Scientist: The surface our nanobody covers is a hydrophobic helix face edged with charged residues, plus a neighboring helix and loops. It belongs to an HNH nuclease domain-containing protein from Bacillales.

The target is: MTKTLQKRYKGCKAKLYKIQDMVFVPIHAQRHKTNLCFSQDICNYTADGRTKIHDNLKAINKNVLSSVMKRFIPYRTIEYNDNRISRFIAQYGKCAVTGIELGKSDWHCHHKKPYHLSRDDSYSNLIVLHESVHRLLHLKDAGKIKILVDVLQLNNKQIGKVNELRKQCNNYTI

The starting binder, numbered sequentially along the chain, is: EVQLVESGGGVVQPGGSLRLSCVASRIDFGRKSFAWYRQTPGNQRDWLATITRKGDTLYADSVKGRFTVSRDNAKNTVYLQMNSLRPEDTALYYCRDHISPYWGQGTLVTVSS

In silico complex, binder last:
């Protein structure tokens, strides 16, 4: 993080997002009147960082990204809200299991270890998933599981990822 | 390039029924699963129902028993039969081939007395 960014955001309580030497500022950290999730100063600090940020942002629909950045979930912690945005960007706006491109509202930021047991909003415990994958993690009915596996057209590698997530939620393998 | 066109929305009184249609083009319709969603202003889209390529169905608890999804592969059309409509069913309704990130414009359903 450069001295300019440290000076500009000194005293900000919201966690700054960092991807490969670039720092993002979430919308709620920019006070009430700004429309930007990160400043142009972040884009100007390194040529390599500017290229990587533009590559990630080019892969994500701008309307979807804006919607994600503007949405604050009031019953969740600031850490959860910040890490939700970071995960979405880090996954290129795609489901971690299927690679399905995500829209404004067809996905969940899921706790790998359940929140009620772990209270863990850390980046490593969060993962962004398409809503049907998220539903598949919690289903117990074999008939409904078979239907969703078919709908998602999951291959064996993807089923393995689902089973890893299901085990972390204390659920059977499928 | 995939196109999904929703229709059949309108204004209806509580307790009434509507049938929505979703015509899909530029898609191998018979090999795809489809889903219906709805969205109210300021909220994210809620999943309602899914129909697989084999015709198996799933429903959200909020609509189970009132809504029925069906498909006609000859017409490349998915239907949502909505019965016993309530004011909280007022929304913009969308269909989607379940995996694709593309959305149509939707069809508006208004349930009011």
């Amino acid at each position: 993080m450069t001295k300019t960014l440290q000076k500009r955001y000194k005293g900000c309580k919201a966690k700054l997002y960092k991807i490969q030497d670039m720092v993002f500022v979430p919308i709620h950290a920019q006070r009430h009147k700004t429309n930007l999730c990160f400043s142009q100063d972040i884009c100007n600090y390194t040529a390599d960082g500017r290229t990587k940020i533009h590559d990630n942002l080019k892969a994500i629909n701008k309307n979807v990204l804006s919607s994600v950045m503007k949405r604050f979930i009031p019953y969740r912690t600031i850490e959860y809200n910040d890490n939700r945005i970071s995960r979405f960007i880090a996954q290129y706006g795609k489901c971690a299991v299927t690679g399905i491109e995500l829209g404004k509202s067809d996905w969940h930021c899921h706790h790998k270890k359940p929140y009620h047991l772990s209270r863990d909003d850390s980046y490593s415990n969060l993962i962004v998933l398409h809503e049907s994958v998220h539903r598949l993690l919690h289903l117990k009915d074999a008939g409904k599981i078979k239907i969703l596996v078919d709908v998602l057209q999951l291959n064996n590698k993807q089923i393995g990822k689902v089973n890893e997530l299901r085990k972390q939620c204390n659920n059977y393998t499928i | 390039e995939v196109q999904l066109v929703e229709s059949g929305g309108g204004v209806v009184q509580p307790g009434g029924s509507l049938r929505l249609s979703c015509v899909a083009s530029r898609i191998d319709f018979g090999r795809k699963s489809f889903a219906w969603y709805r969205q109210t202003p300021g909220n994210q889209r809620d999943w309602l129902a899914t129909i697989t390529r084999k015709g198996d169905t799933l429903y959200a608890d909020s609509v189970k028993g009132r809504f029925t999804v069906s498909r006609d592969n000859a017409k490349n059309t998915v239907y949502l039969q909505m019965n016993s409509l309530r004011p909280e069913d007022t929304a913009l309704y969308y269909c989607r081939d379940h995996i694709s990130p593309y959305w149509g414009q939707g069809t508006l359903v208004t349930v009011s007395s």

Colleague: None of these binders has been made or tested; structures and binding effects alike are predictions. The binder's CDR2 loop lies along the target helix bearing Lys144, Ile147, Leu148, Asp150 and Val151. CDR3 reaches target Ile100, Asp106 and Val151, while the framework meets target Ser105, Glu131 and Arg135. Each design edits the best binder so far, the parent.

Scientist: Binder Thr52 grazes target Ile147, Asp150 and Val151, and binder Asp56 rests against that isoleucine. Could T52R with D56S cost some grip?

Colleague: Yes, the predicted grip loosens, so the parent stays. No reliable pose emerges, though arginine may be too bulky so near the helix.

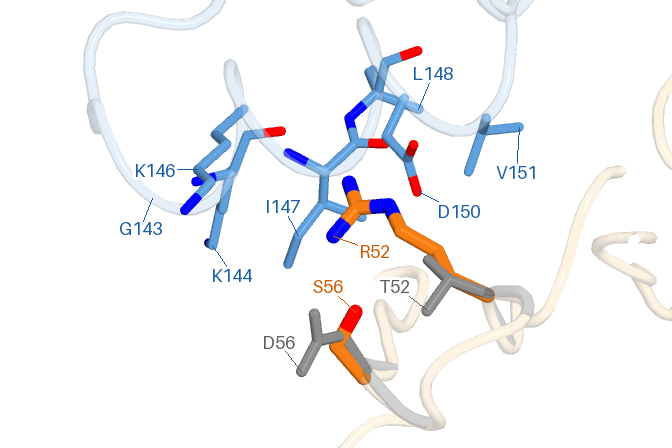
T52R and D56S are overlaid on the parent's pose near Ile147, Asp150 and Val151, with old side chains gray, new ones orange and target residues blue. Dashes in these pictures mark polar contacts in a single prediction; a bond that most other predictions lack is treated as absent in the text.

Scientist: Binder Ser33 touches target Val151; Leu58 covers target Lys144, Ile147 and Leu148; Ile99 meets target Ile100, Leu152 and Gln153. Is a design with S33A, L58A and I99S better, worse or the same?

Colleague: About the same in the predictions, and the parent stays. Ala33 keeps its contact, Ala58 retains only target Ile147, and Ser99 just brushes target Ile100. A new hydrogen bond from the backbone of binder Tyr59 to target Lys144 may offset the lost packing.

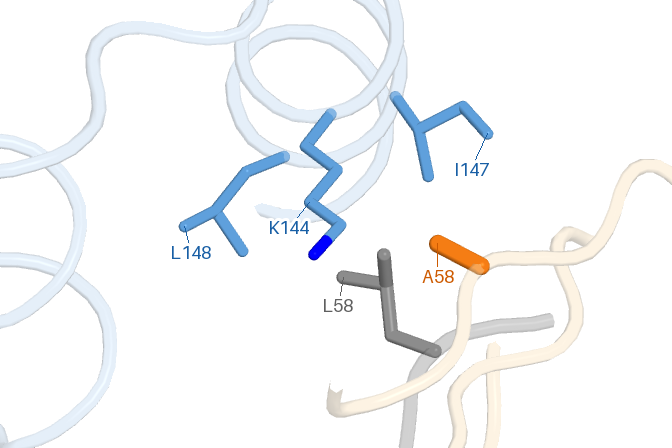
L58A is shown beside target Lys144, Ile147 and Leu148.

Scientist: Binder Arg53 forms a salt bridge with target Asp150. Does R53K, together with L58N at that helix-covering leucine, do anything to binding?

Colleague: Yes, it weakens predicted binding. There is no dependable pose to explain why, although polar asparagine may suit the hydrophobic patch poorly.

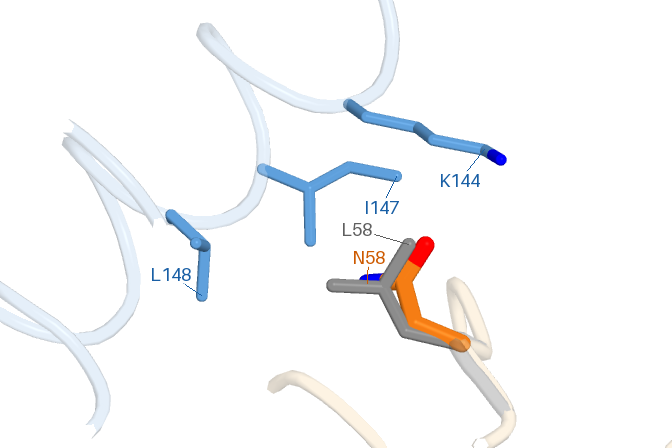
L58N is overlaid on the parent's pose near target Lys144, Ile147 and Leu148.

Scientist: Binder Lys54 has no steady partner, while Ile99 sits against target Ile100, Leu152 and Gln153. Would K54R with I99N leave binding unaffected?

Colleague: No, predicted binding rises, and this becomes the parent. Arg54 forms a salt bridge with target Asp150. Asn99 still touches target Ile100 and hydrogen-bonds to the backbone of target Val151. Either new polar contact could account for the gain.

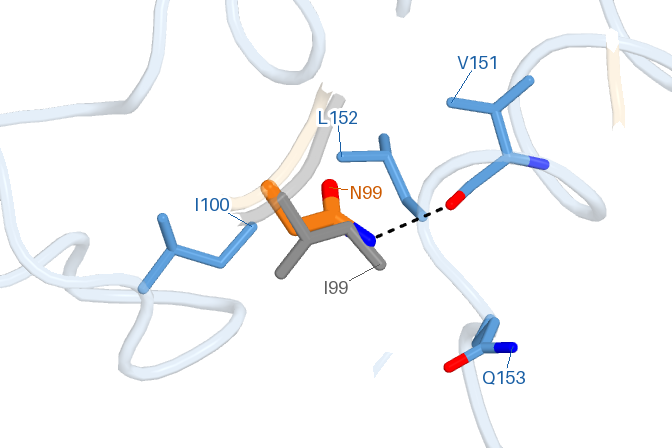
I99N is shown with target Ile100, Val151, Leu152 and Gln153.

Scientist: Binder Ser33 still touches target Val151, and Leu58 target Lys144, Ile147 and Leu148. Could S33N with L58R loosen the grip?

Colleague: Yes, the predicted grip loosens greatly. Without a trustworthy pose, I can only suggest crowding by asparagine, or repulsion between arginine and target Lys144.

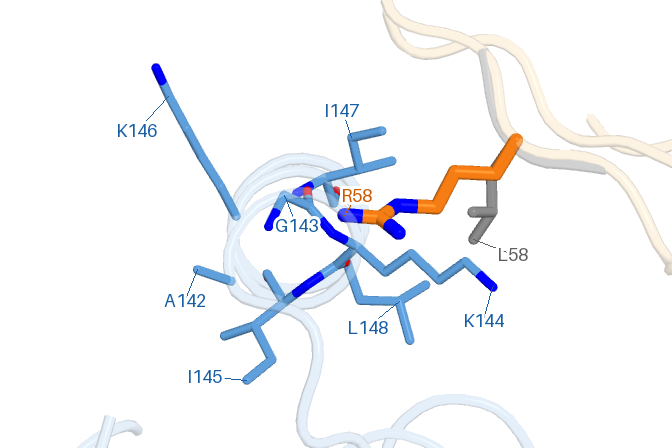
L58R is overlaid on the parent's pose beside target Lys144, Ile147 and Leu148.

Scientist: Binder Thr52 now rests on target Val151, Leu58 covers its usual patch, and Tyr102 grazes target Glu101. How does a design with T52D, L58V and Y102R compare with the parent?

Colleague: It is predicted to be far worse, with no reliable pose. Asp52 might be repelled by target Asp150, but the edits' effects can't be separated.

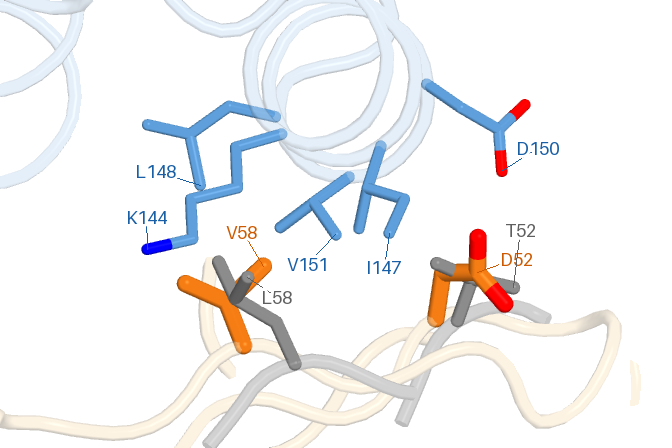
T52D and L58V are shown with target Lys144, Ile147, Leu148, Asp150 and Val151.

Scientist: Binder Asp56 touches target Ile147 but lies near the like-charged target Asp150, and Thr52 contacts target Val151. Does T52S with D56N do anything?

Colleague: Yes, it greatly strengthens predicted binding, and both edits carry forward. Asn56 keeps target Ile147, Ser52 only skims target Asp150 and Val151, and the backbone of binder Arg31 hydrogen-bonds to target Gln153. Relief of charge repulsion is a plausible reason, though the smaller serine may contribute.

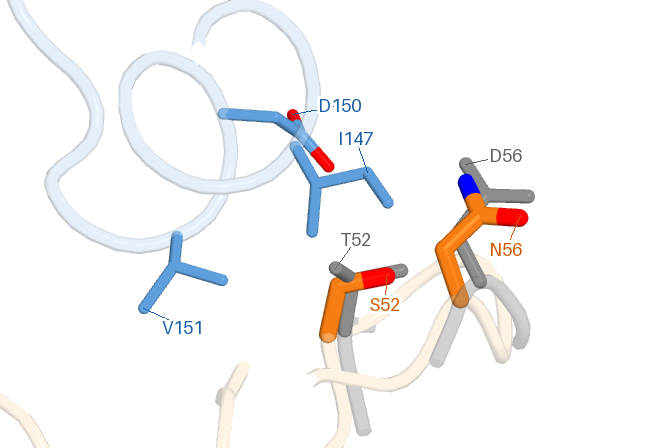
T52S and D56N are shown beside target Ile147, Asp150 and Val151.

Scientist: Binder Arg31 has that backbone bond, and Arg53 pairs with target Asp150 while leaning on target Gln153. Is it true that R31T with R53A leaves binding unaffected?

Colleague: No, predicted binding drops, so the parent stays. Thr31 preserves the backbone bond, but Ala53 loses the salt bridge and hardly reaches target Gln153. Binder Ser33 and Ser52 gain hydrogen bonds, apparently too little to make up for removing both arginines.

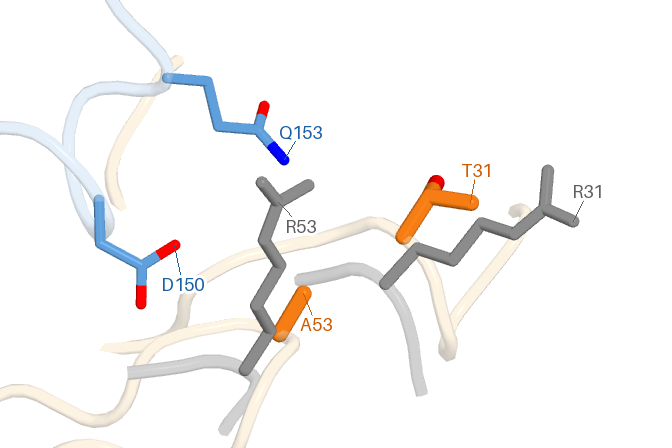
R53A and R31T are shown with target Asp150 and Gln153.

Scientist: Binder Gly30 and Phe34 make no steady target contact. Could G30R and F34M, with R53A again removing that salt bridge, cost some grip?

Colleague: No, the predicted grip tightens, giving a new parent. Neither Arg30 nor Met34 has a steady target partner. As in the previous design, binder Ser33 bonds to the backbone of target Val151, and Ser52 to target Asp150. These contacts don't explain the different outcome; loop shape or overall charge might.

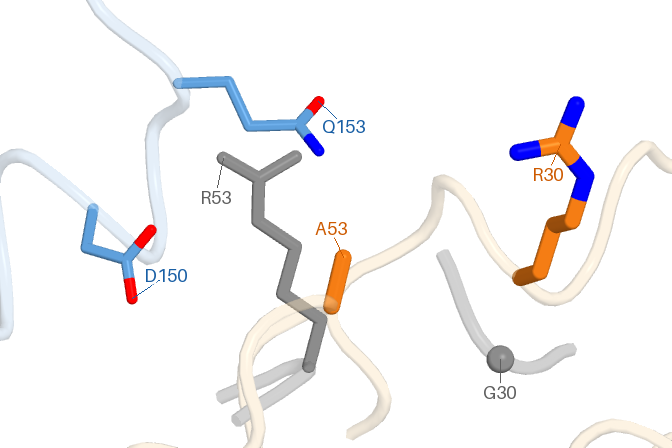
R53A and G30R are shown with target Asp150 and Gln153.

Scientist: Those serines also both touch target Val151, while binder Ser100 grazes target Ile100. Is a design with S33I, S52N and S100V better, worse or the same?

Colleague: Far worse, by prediction. Ile33 meets target Leu152 and Gln153 instead, Asn52 bonds to the backbone of target Asp150, and Val100 has no steady contact. Binder His98 also loses target Val151, so larger side chains may disturb the fit around that valine.

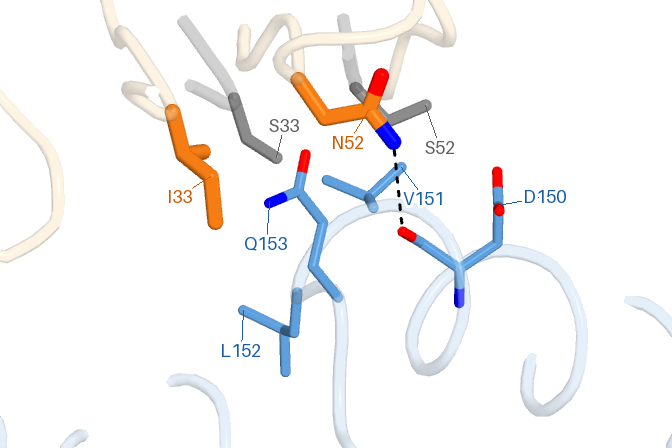
S52N and S33I are shown with target Asp150, Val151, Leu152 and Gln153.

Scientist: Binder Arg96 forms salt bridges with target Asp106 and Glu131, and Tyr102 now hydrogen-bonds to target Glu101. Does R96H with Y102R change binding at all?

Colleague: Yes, it sharply weakens predicted binding. His96 scarcely reaches target Asp106, Arg102 finds no steady partner, and binder Asn99 loses its bond to target Val151. The design probably gives up these polar contacts without adequate replacements.

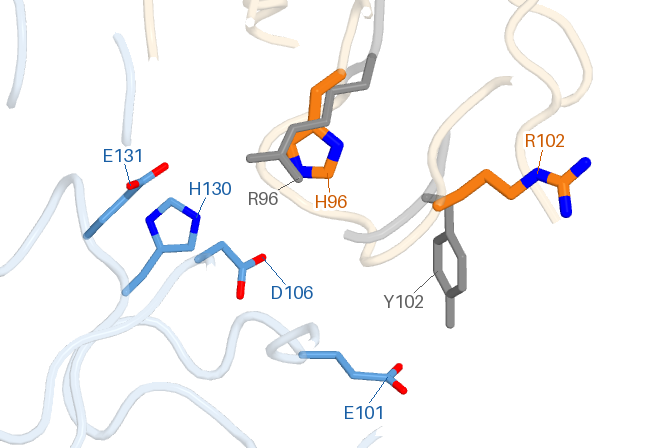
R96H and Y102R are shown with target Glu101, Asp106, His130 and Glu131.

Scientist: Binder Leu58 lies on target Ile147 and Leu148; Asn99 touches target Ile100 and Leu152 and bonds to target Val151. Would L58F with N99Q leave binding unaffected?

Colleague: No, predicted binding drops steeply. The pose shifts, with Phe58 against target Ser132, Arg135, Leu148 and Val151, and Gln99 bonded to the backbone of target Gln153. The larger side chains may push the binder out of register, since other CDR3 contacts disappear.

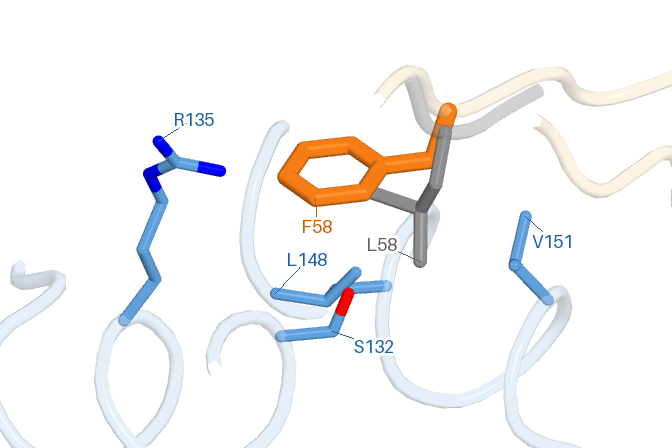
L58F is shown near target Ser132, Arg135, Leu148 and Val151, with the parent overlaid on the new pose.

Scientist: Could R96Y with Y102A cost some grip, given binder Arg96's bridges to target Asp106 and Glu131, and Tyr102's bond to target Glu101?

Colleague: No, the predicted grip tightens, and this becomes the parent. In a shifted pose, Tyr96 lies against target His130 and hydrogen-bonds to it, while Ala102 has no steady contact. Binder Tyr37 and Gln39 gain bonds to target Glu131 and Ser105, respectively. These gains may outweigh the losses, which include the hydrogen bonds from binder Ser33 and Ser52.

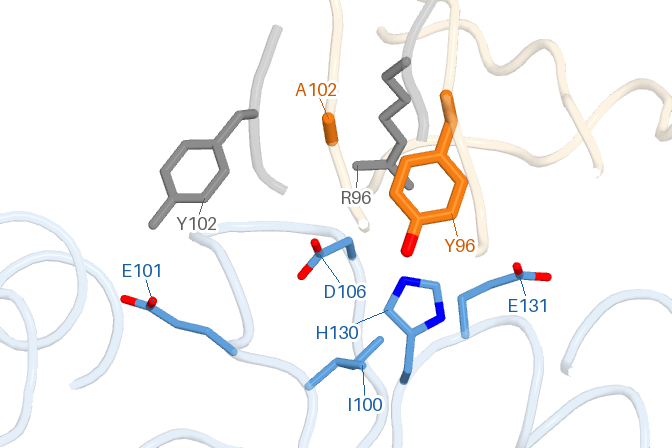
R96Y and Y102A are shown with target Glu101, Asp106, His130 and Glu131.

Scientist: Binder Arg54 pairs with target Asp150, and Tyr96 with target His130. Is R54N with Y96N better, worse or the same?

Colleague: Far worse in the predictions, and no convincing pose emerges. Asparagine offers neither arginine's charge nor tyrosine's ring and reach, so either edit could be responsible.

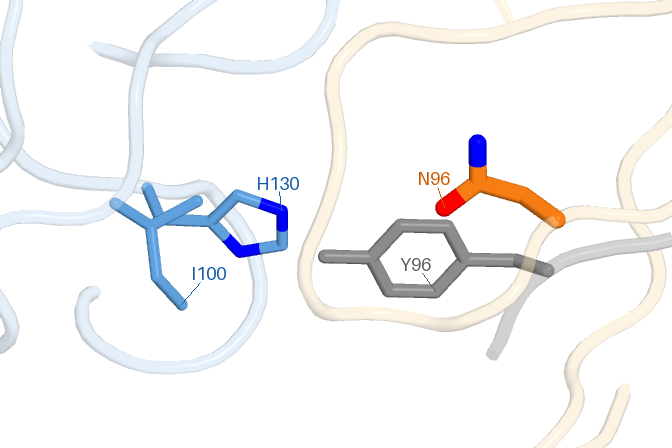
Y96N is shown beside target Ile100 and His130.

Scientist: Binder Leu58 covers target Lys144, Ile147 and Leu148, and Tyr96 holds target His130. Does L58F with Y96F do anything?

Colleague: Yes, it greatly weakens predicted binding, and the pose is uncertain. Phe96 lacks the hydrogen-bonding hydroxyl and Phe58 may crowd the helix, but neither cause is isolated.

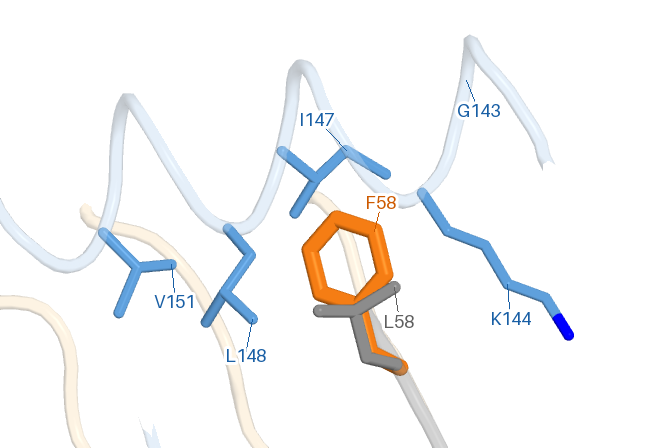
L58F is overlaid on the parent's pose near target Lys144, Ile147, Leu148 and Val151.

Scientist: Which design is best overall?

Colleague: The one carrying G30R, F34M, T52S, R53A, K54R, D56N, R96Y, I99N and Y102A. It is predicted to bind far better than the start, with a confidently modelled interface.

Its sequence is: EVQLVESGGGVVQPGGSLRLSCVASRIDFRRKSMAWYRQTPGNQRDWLATISARGNTLYADSVKGRFTVSRDNAKNTVYLQMNSLRPEDTALYYCYDHNSPAWGQGTLVTVSS

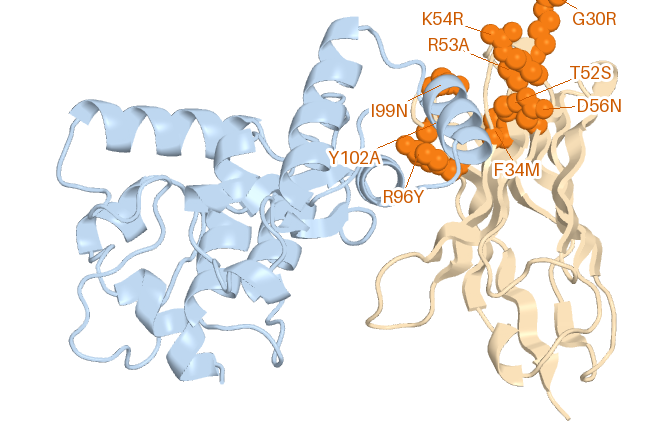
The final complex shows the target in pale blue and the binder in pale orange, with side chains that differ from the start as orange spheres.

Scientist: So what does this target want from a binder?

Colleague: The edits come in groups, so individual preferences are inferences. Along the helix, the predictions favor binder Arg54 opposite target Asp150, a neutral Asn56 on target Ile147, and Leu58 over target Ile147 and Leu148, though alanine is tolerated there in one combination. Around target Val151, they favor small binder residues at 33 and 52, packing from His98, and Asn99 bonded to the target backbone.

Elsewhere they favor binder Tyr96, offering both ring and hydroxyl to target His130. The framework supports it, with Tyr37 on target Glu131, Trp47 on target Arg135, Trp103 on target Asp106, and Gln39, Gln44 and Arg45 around target Ser105.

On the binder, the predictions argue against acidic side chains near target Asp150, larger residues at 33 or 52, polar or aromatic replacements at 58, and giving up the polar contacts at 96 without making new ones.